A cysteine in an exposed loop, the first of a CxxC metal-binding motif, marks the site on this copper chaperone/mercuric ion binding protein from Actinomycetota. The binder is a nanobody, and all structures and outcomes described here come from prediction rather than experiment.

Target: MTTTTCSVPEVSCETCKNAIEGAVGQVAGVAAVEVDVPAKTVTVRHDDRVGPDQLVEVIEDQGYDVAGHR

Starting nanobody: EVQLVESGGGLVQPGGSLRLSCAASGFTSVFHLMSWVRQAPGKGLEWVATINVRRGTTDYVDSVKGRFTISRDNAKKSLYLQMNSLRAEDTAVYYCAKAFRAEGELYFAYRGQGTLVTVSS

Folding the sequences together gives this model.
Amino acid sequence: MTTTTCSVPEVSCETCKNAIEGAVGQVAGVAAVEVDVPAKTVTVRHDDRVGPDQLVEVIEDQGYDVAGHR
Amino acid sequence: EVQLVESGGGLVQPGGSLRLSCAASGFTSVFHLMSWVRQAPGKGLEWVATINVRRGTTDYVDSVKGRFTISRDNAKKSLYLQMNSLRAEDTAVYYCAKAFRAEGELYFAYRGQGTLVTVSS
């Protein structure tokens, strides 16, 4: 299991959090997702099937900019 | 700063066509979802269409399906709304906007002053 943390500066509310967690949580190989609204981060625990670029695309599909990941 | 400028509105007869344009300045890389919305006189804001910029996938409110087409020119970073078979109920100020999803709903940012479309005989 690997943890990827994406910086998502536009996340400002709980409804934003729900949209992102819902979309990311449906990706095969994702075990957990947590959006931290004050920190503007999306943290994802996942296996080898999931790449960081895939997570970025899923978040972008909801309309949110991703400033980076680690 | 991001600015969106709508153009192409005008007076048209029922059954006619118009093509709306939306030009962006500033950060175009923040536009992952873009939408057209409209506001008829005395009414609230109504979502019309959305495009996912990367995937090219589109969605429309039922009342415009088959008549309106949202598209984007990647080279010019321009958004378009082709409106065919126009009806009186399409009369509104049309805005383009950056869209994002929150709790299953769309929210809109950075819309301009809009462009008026009047459909009247």

Numbering runs sequentially along each chain, not by an antibody scheme. Each step edits the working design, the best nanobody so far, and is compared with it.

Step 1 makes V30→S in CDR1, where valine grazes target D65. Predicted affinity decreases. No reliable pose emerges, which so marginal a contact does not explain.

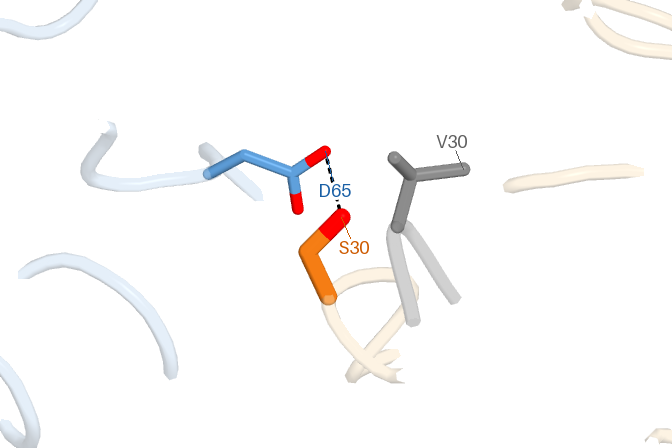
V30→S beside target D65, with the old side chain gray, the new one orange and target residues blue. In every panel, a dashed line is a polar contact in that particular model; some don't hold up in repeat predictions, and the text doesn't count them.

Step 2, A102→L, changes a CDR3 alanine resting against target T15. The modelled interface deteriorates and the pose becomes uncertain. A branched hydrocarbon may suit this partly polar spot poorly.

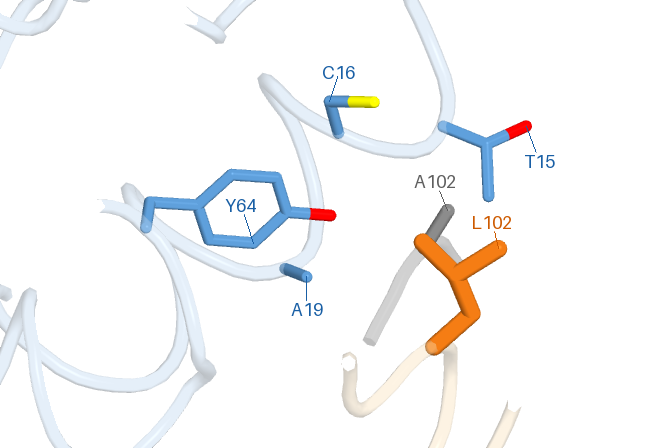
A102→L near target T15, C16, A19 and Y64.

Step 3 combines H32→N, K98→T and A99→S. The histidine touches target E60 and G63 and hydrogen-bonds to D65, the lysine pairs with target E10 and bonds to the G63 backbone, and the alanine brushes G63. Predicted affinity falls sharply, leaving no dependable pose. Losing the E10 salt bridge may contribute.

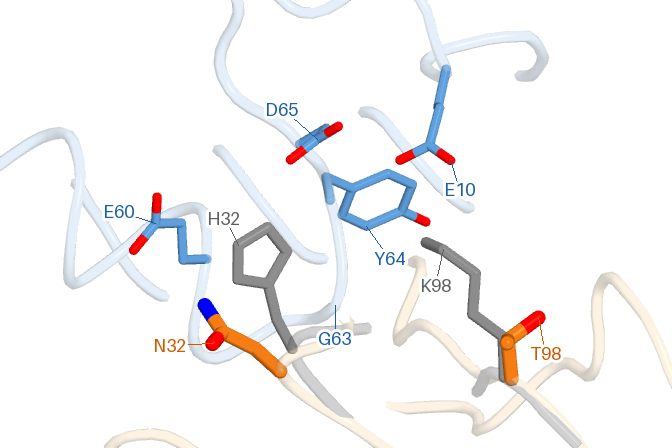
H32→N and K98→T overlaid on the earlier pose, near target E10, E60 and D65.

In step 4, F100→D and R101→I replace a ring lying on target G63 and Y64 and an arginine whose backbone bonds to target Q62 and Y64. The modelled interface deteriorates greatly, with no settled placement. Aspartate is plausibly unwelcome on this acidic surface, though its effect is not isolated.

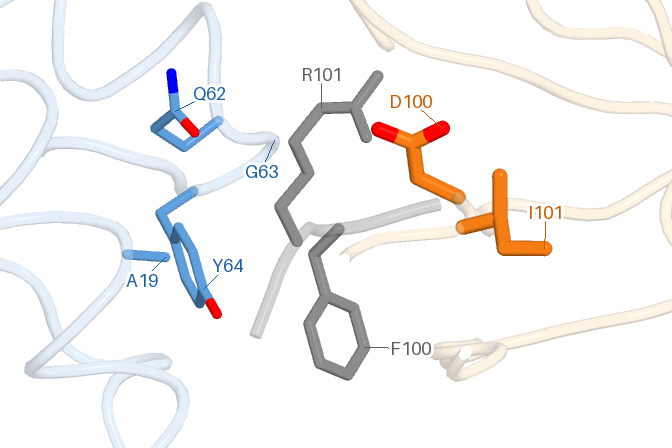
F100→D and R101→I overlaid on the earlier pose, near target Q62, G63 and Y64.

Step 5 makes V30→H, R54→Y and R101→F. The valine skims target D65, binder R54 in CDR2 contacts target E57 and forms salt bridges with E60 and D61, and binder R101 supplies backbone bonds. A large decrease in predicted affinity follows. The pose is unresolved, perhaps partly because tyrosine cannot replace arginine's charge.

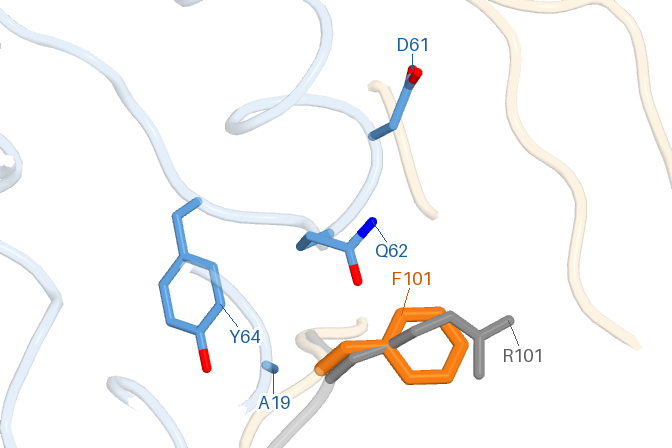
R101→F overlaid on the earlier pose, near target D61, Q62 and Y64.

Step 6 joins H32→N, F100→M and A102→R, at residues touching target E60/G63/D65, G63/Y64 and T15 respectively. The modelled interface improves, and all three edits are carried forward. Asparagine contacts only target E60, methionine adds target E10 to the ring's contacts, and arginine spans target C13, T15 and C16. Binder K98 also gains a salt bridge to target D65. The reach of the two flexible side chains may explain the gain, but no single edit can be credited.

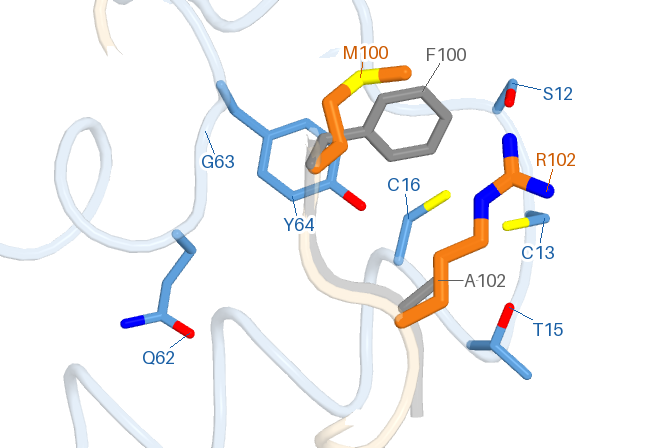
A102→R and F100→M near target C13, T15, C16, G63 and Y64.

Step 7, N52→K, replaces a CDR2 asparagine hydrogen-bonded to target D61. Predicted affinity decreases, and the nanobody has no clear placement. Although lysine complements the charge, it may be too long for this bond's geometry.

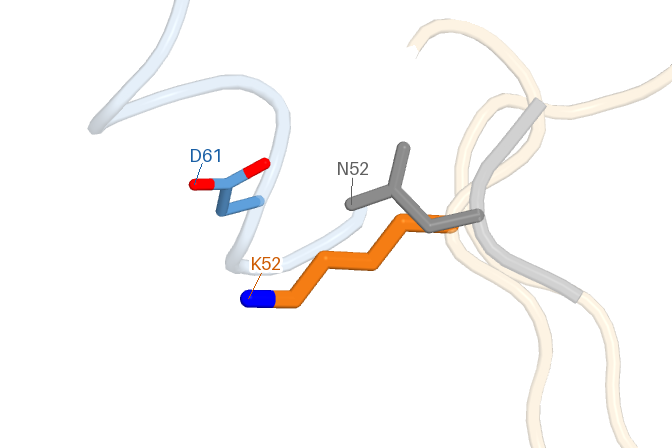
N52→K beside target D61.

Step 8 introduces L33→K, M100→L and E103→Y. The leucine lies on target G63, the methionine on target E10, G63 and Y64, and the glutamate bonds to target T15 and N18. The modelled interface deteriorates severely. Without a trustworthy pose, the loss cannot be traced to any one contact.

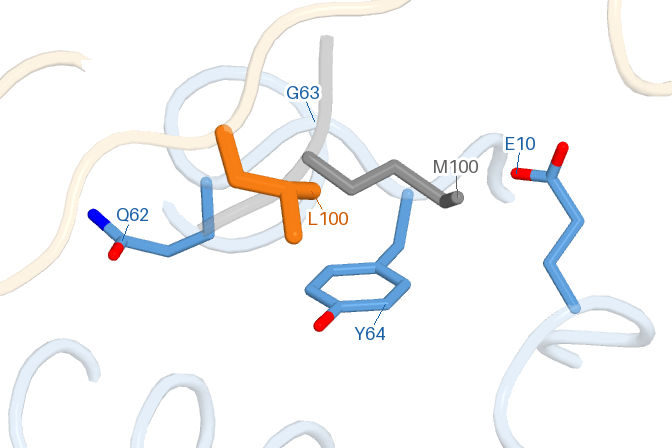
M100→L near target E10, G63 and Y64.

Step 9 makes N32→H in CDR1, where asparagine touches target E60 and bonds to its backbone. Predicted affinity increases greatly, and the edit is kept. Histidine again covers target E60, G63 and D65 and hydrogen-bonds to D65. Binder V30 and L33 gain contacts with target D65 and Q62 respectively, while binder K98 loses its D65 bridge. The ring probably helps by combining packing with hydrogen bonding, which suggests that the gain in step 6 comes from CDR3.

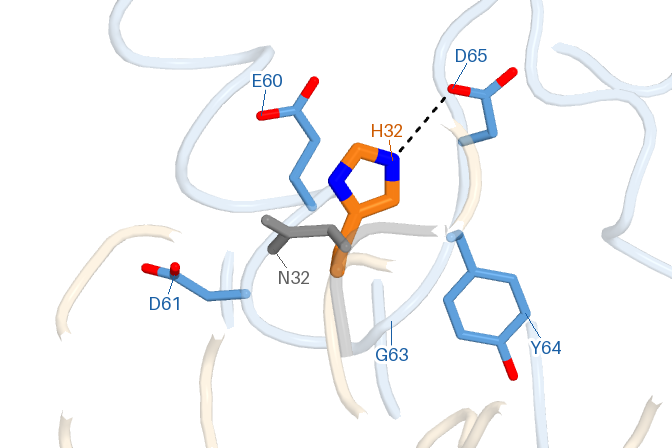
N32→H near target E60, G63 and D65.

In step 10, L33→H, R55→N and R101→T alter a leucine against target Q62 and G63, an arginine paired with target D61, and an arginine bonded through its backbone to target Q62 and Y64. Predicted affinity drops steeply, and no pose is convincing. The missing charge opposite D61 is one possible cause.

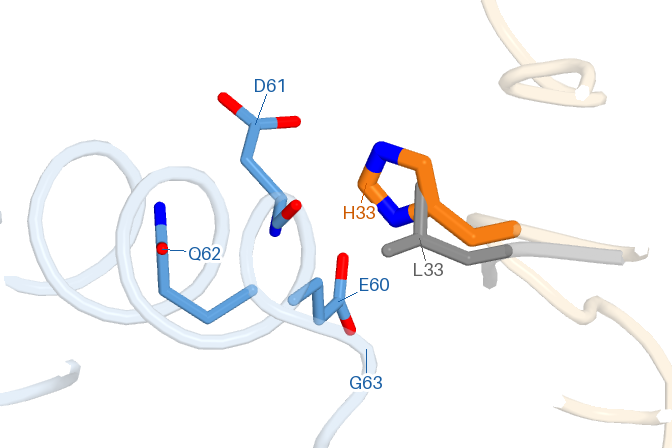
L33→H overlaid on the earlier pose, near target D61, Q62 and G63.

Step 11 is E103→G in CDR3. The glutamate lies against target T15 and N18, bonding to N18 and, backbone to backbone, to T15. The modelled interface deteriorates. Glycine keeps only the backbone bond, and binder V30 loses its packing against target D65. The side-chain contacts seem to matter, and glycine may also loosen the loop.

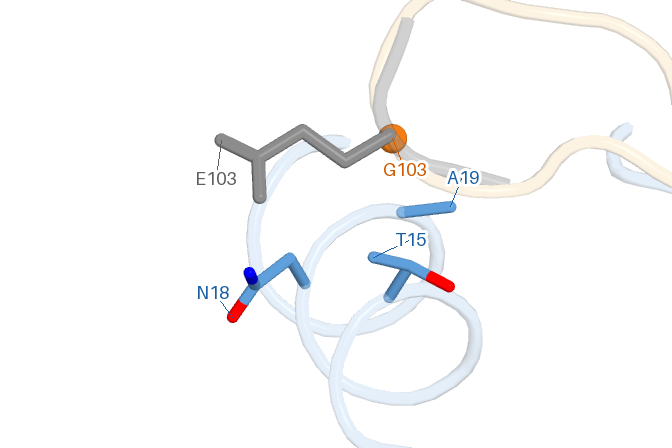
E103→G near target T15, N18 and A19.

Step 12 pairs E103→G with R102→L, where arginine covers target C13, T15 and C16. Here the decrease in predicted affinity is large. Leucine touches T15 and C16 but misses C13, and glycine again retains just its backbone bond. Since the glycine edit alone costs less, arginine's reach or charge probably contributes.

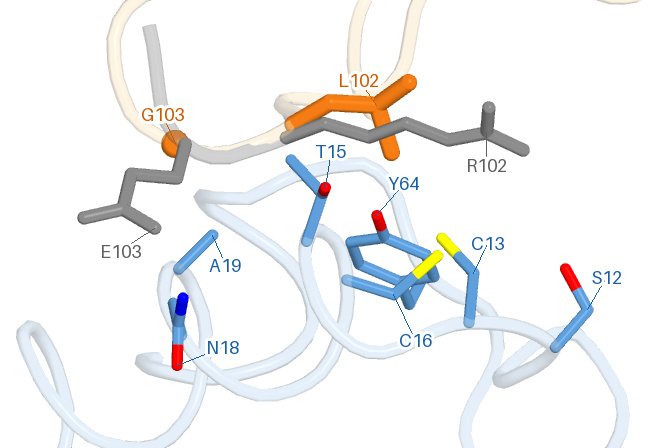
R102→L and E103→G near target C13, T15, C16 and N18.

Step 13 combines S29→H, R101→V and E103→H. The serine scarcely reaches target D65, the arginine engages target Q62 and Y64, and the glutamate holds target T15 and N18. The modelled interface deteriorates markedly and its geometry is uncertain. The CDR3 edits may disturb the loop's backbone bonds.

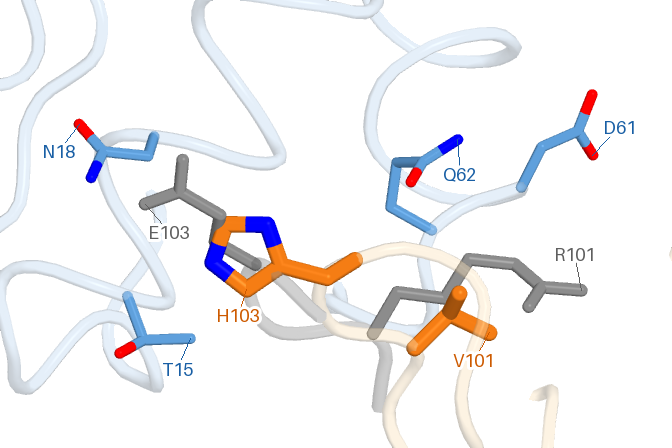
R101→V and E103→H near target T15, N18, D61 and Q62.

Step 14 makes V30→S and F31→L in CDR1. The valine rests on target D65, while the phenylalanine has no consistent target contact. Predicted affinity increases, and both edits enter the working design. Serine still touches D65, the new leucine makes no lasting contact, and binder L33 adds target D61. Given step 1, the gain may reflect loop reshaping by L31 or the changed CDR3 background.

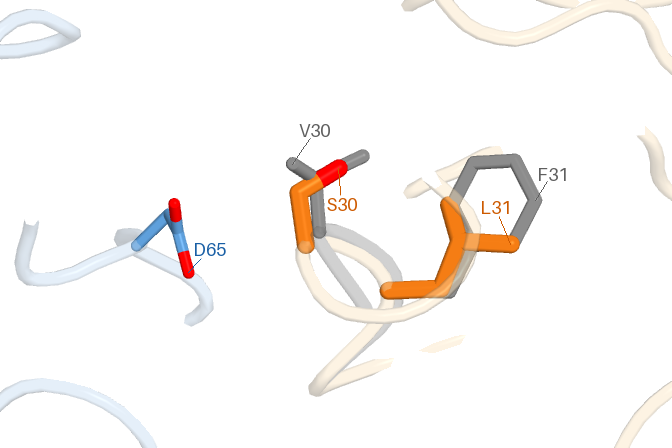
V30→S and F31→L with target D65.

Step 15 brings together R54→V, M100→W and R102→I, at residues meeting target E57/E60/D61, E10/G63/Y64 and C13/T15/C16 respectively. The modelled interface deteriorates badly, with no credible pose. Removing two positive charges against an acidic target may be responsible, as may tryptophan's bulk.

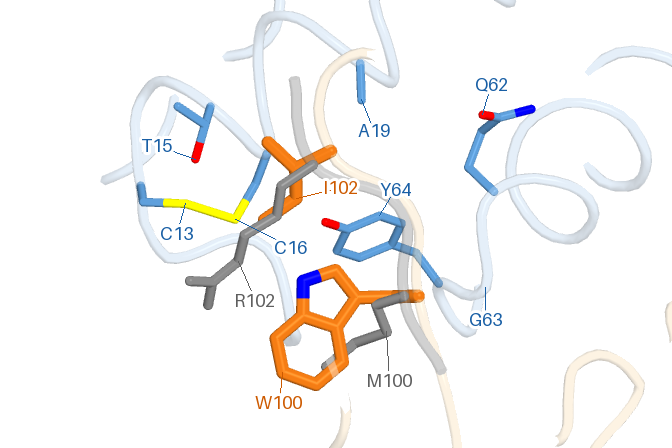
R102→I and M100→W overlaid on the earlier pose, near target C13, T15, C16 and Y64.

Step 16, M100→V, changes the CDR3 methionine lying across target E10, G63 and Y64. Predicted affinity decreases greatly. Valine keeps G63 and Y64 but not E10. Binder K98 gains a bond to the target G63 backbone, and binder L33 loses target D61. A short, branched side chain probably covers this surface less well.

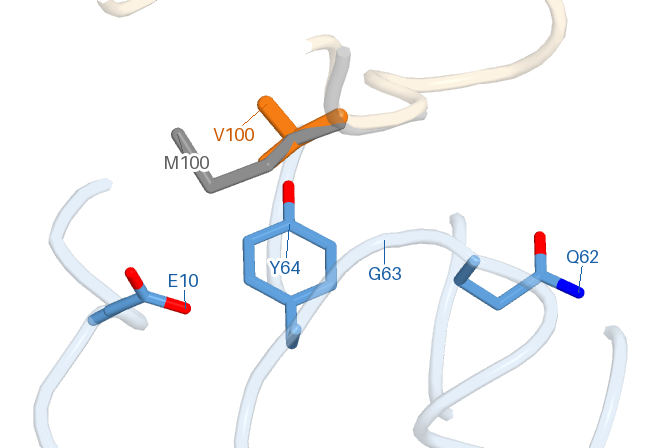
M100→V near target E10, G63 and Y64.

In step 17, S29→Y, R54→S and K98→H replace a serine grazing target D65, an arginine bridging target E57, E60 and D61, and a lysine paired with target E10. A steep fall in predicted affinity leaves the pose undefined. Lost salt bridges are the likeliest explanation.

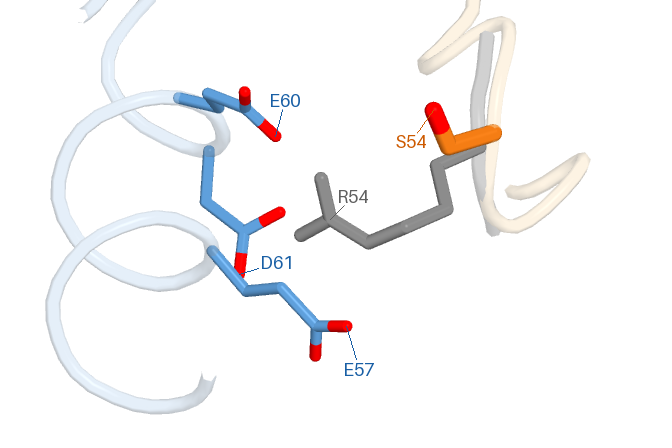
R54→S overlaid on the earlier pose, near target E57, E60 and D61.

Step 18 makes L33→N in CDR1, where leucine sits against target D61, Q62 and G63. The modelled interface deteriorates sharply, and no reliable placement remains. Asparagine is of broadly similar shape but polar, so nonpolar packing appears important here.

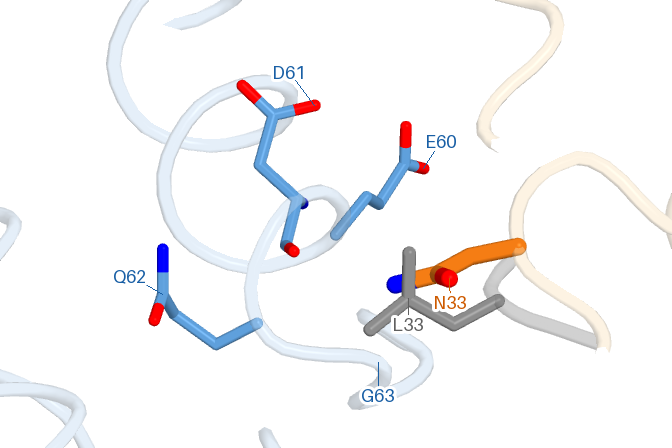
L33→N near target D61, Q62 and G63.

The best design overall comes from step 14. It differs from the start by V30→S, F31→L, F100→M and A102→R, with a confidently modelled interface and far higher predicted affinity.

Final nanobody: EVQLVESGGGLVQPGGSLRLSCAASGFTSSLHLMSWVRQAPGKGLEWVATINVRRGTTDYVDSVKGRFTISRDNAKKSLYLQMNSLRAEDTAVYYCAKAMRREGELYFAYRGQGTLVTVSS

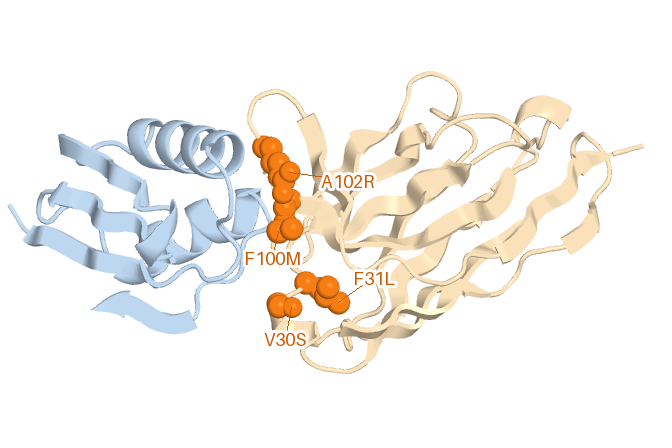
The final complex, with the target pale blue, the binder pale orange and side chains that differ from the start as orange spheres.

The predictions favor a binder that meets the target's acidic residues with well-placed partners: R54 and R55 at the helix bearing target E57, E60 and D61, K98 at target E10, and a short hydrogen-bonding N52 at target D61. Support for those three charges comes only from contacts and combined edits. Around target G63, single edits favor histidine at binder position 32, nonpolar leucine at 33 and long, flexible methionine at 100. In CDR3, the models also favor keeping the backbone bonds of R101 and E103, the E103 side chain at target N18, and R102 beside the target's cysteines. They disfavor lysine at 52, asparagine at 32 or 33, valine at 100, leucine at 102 and glycine at 103.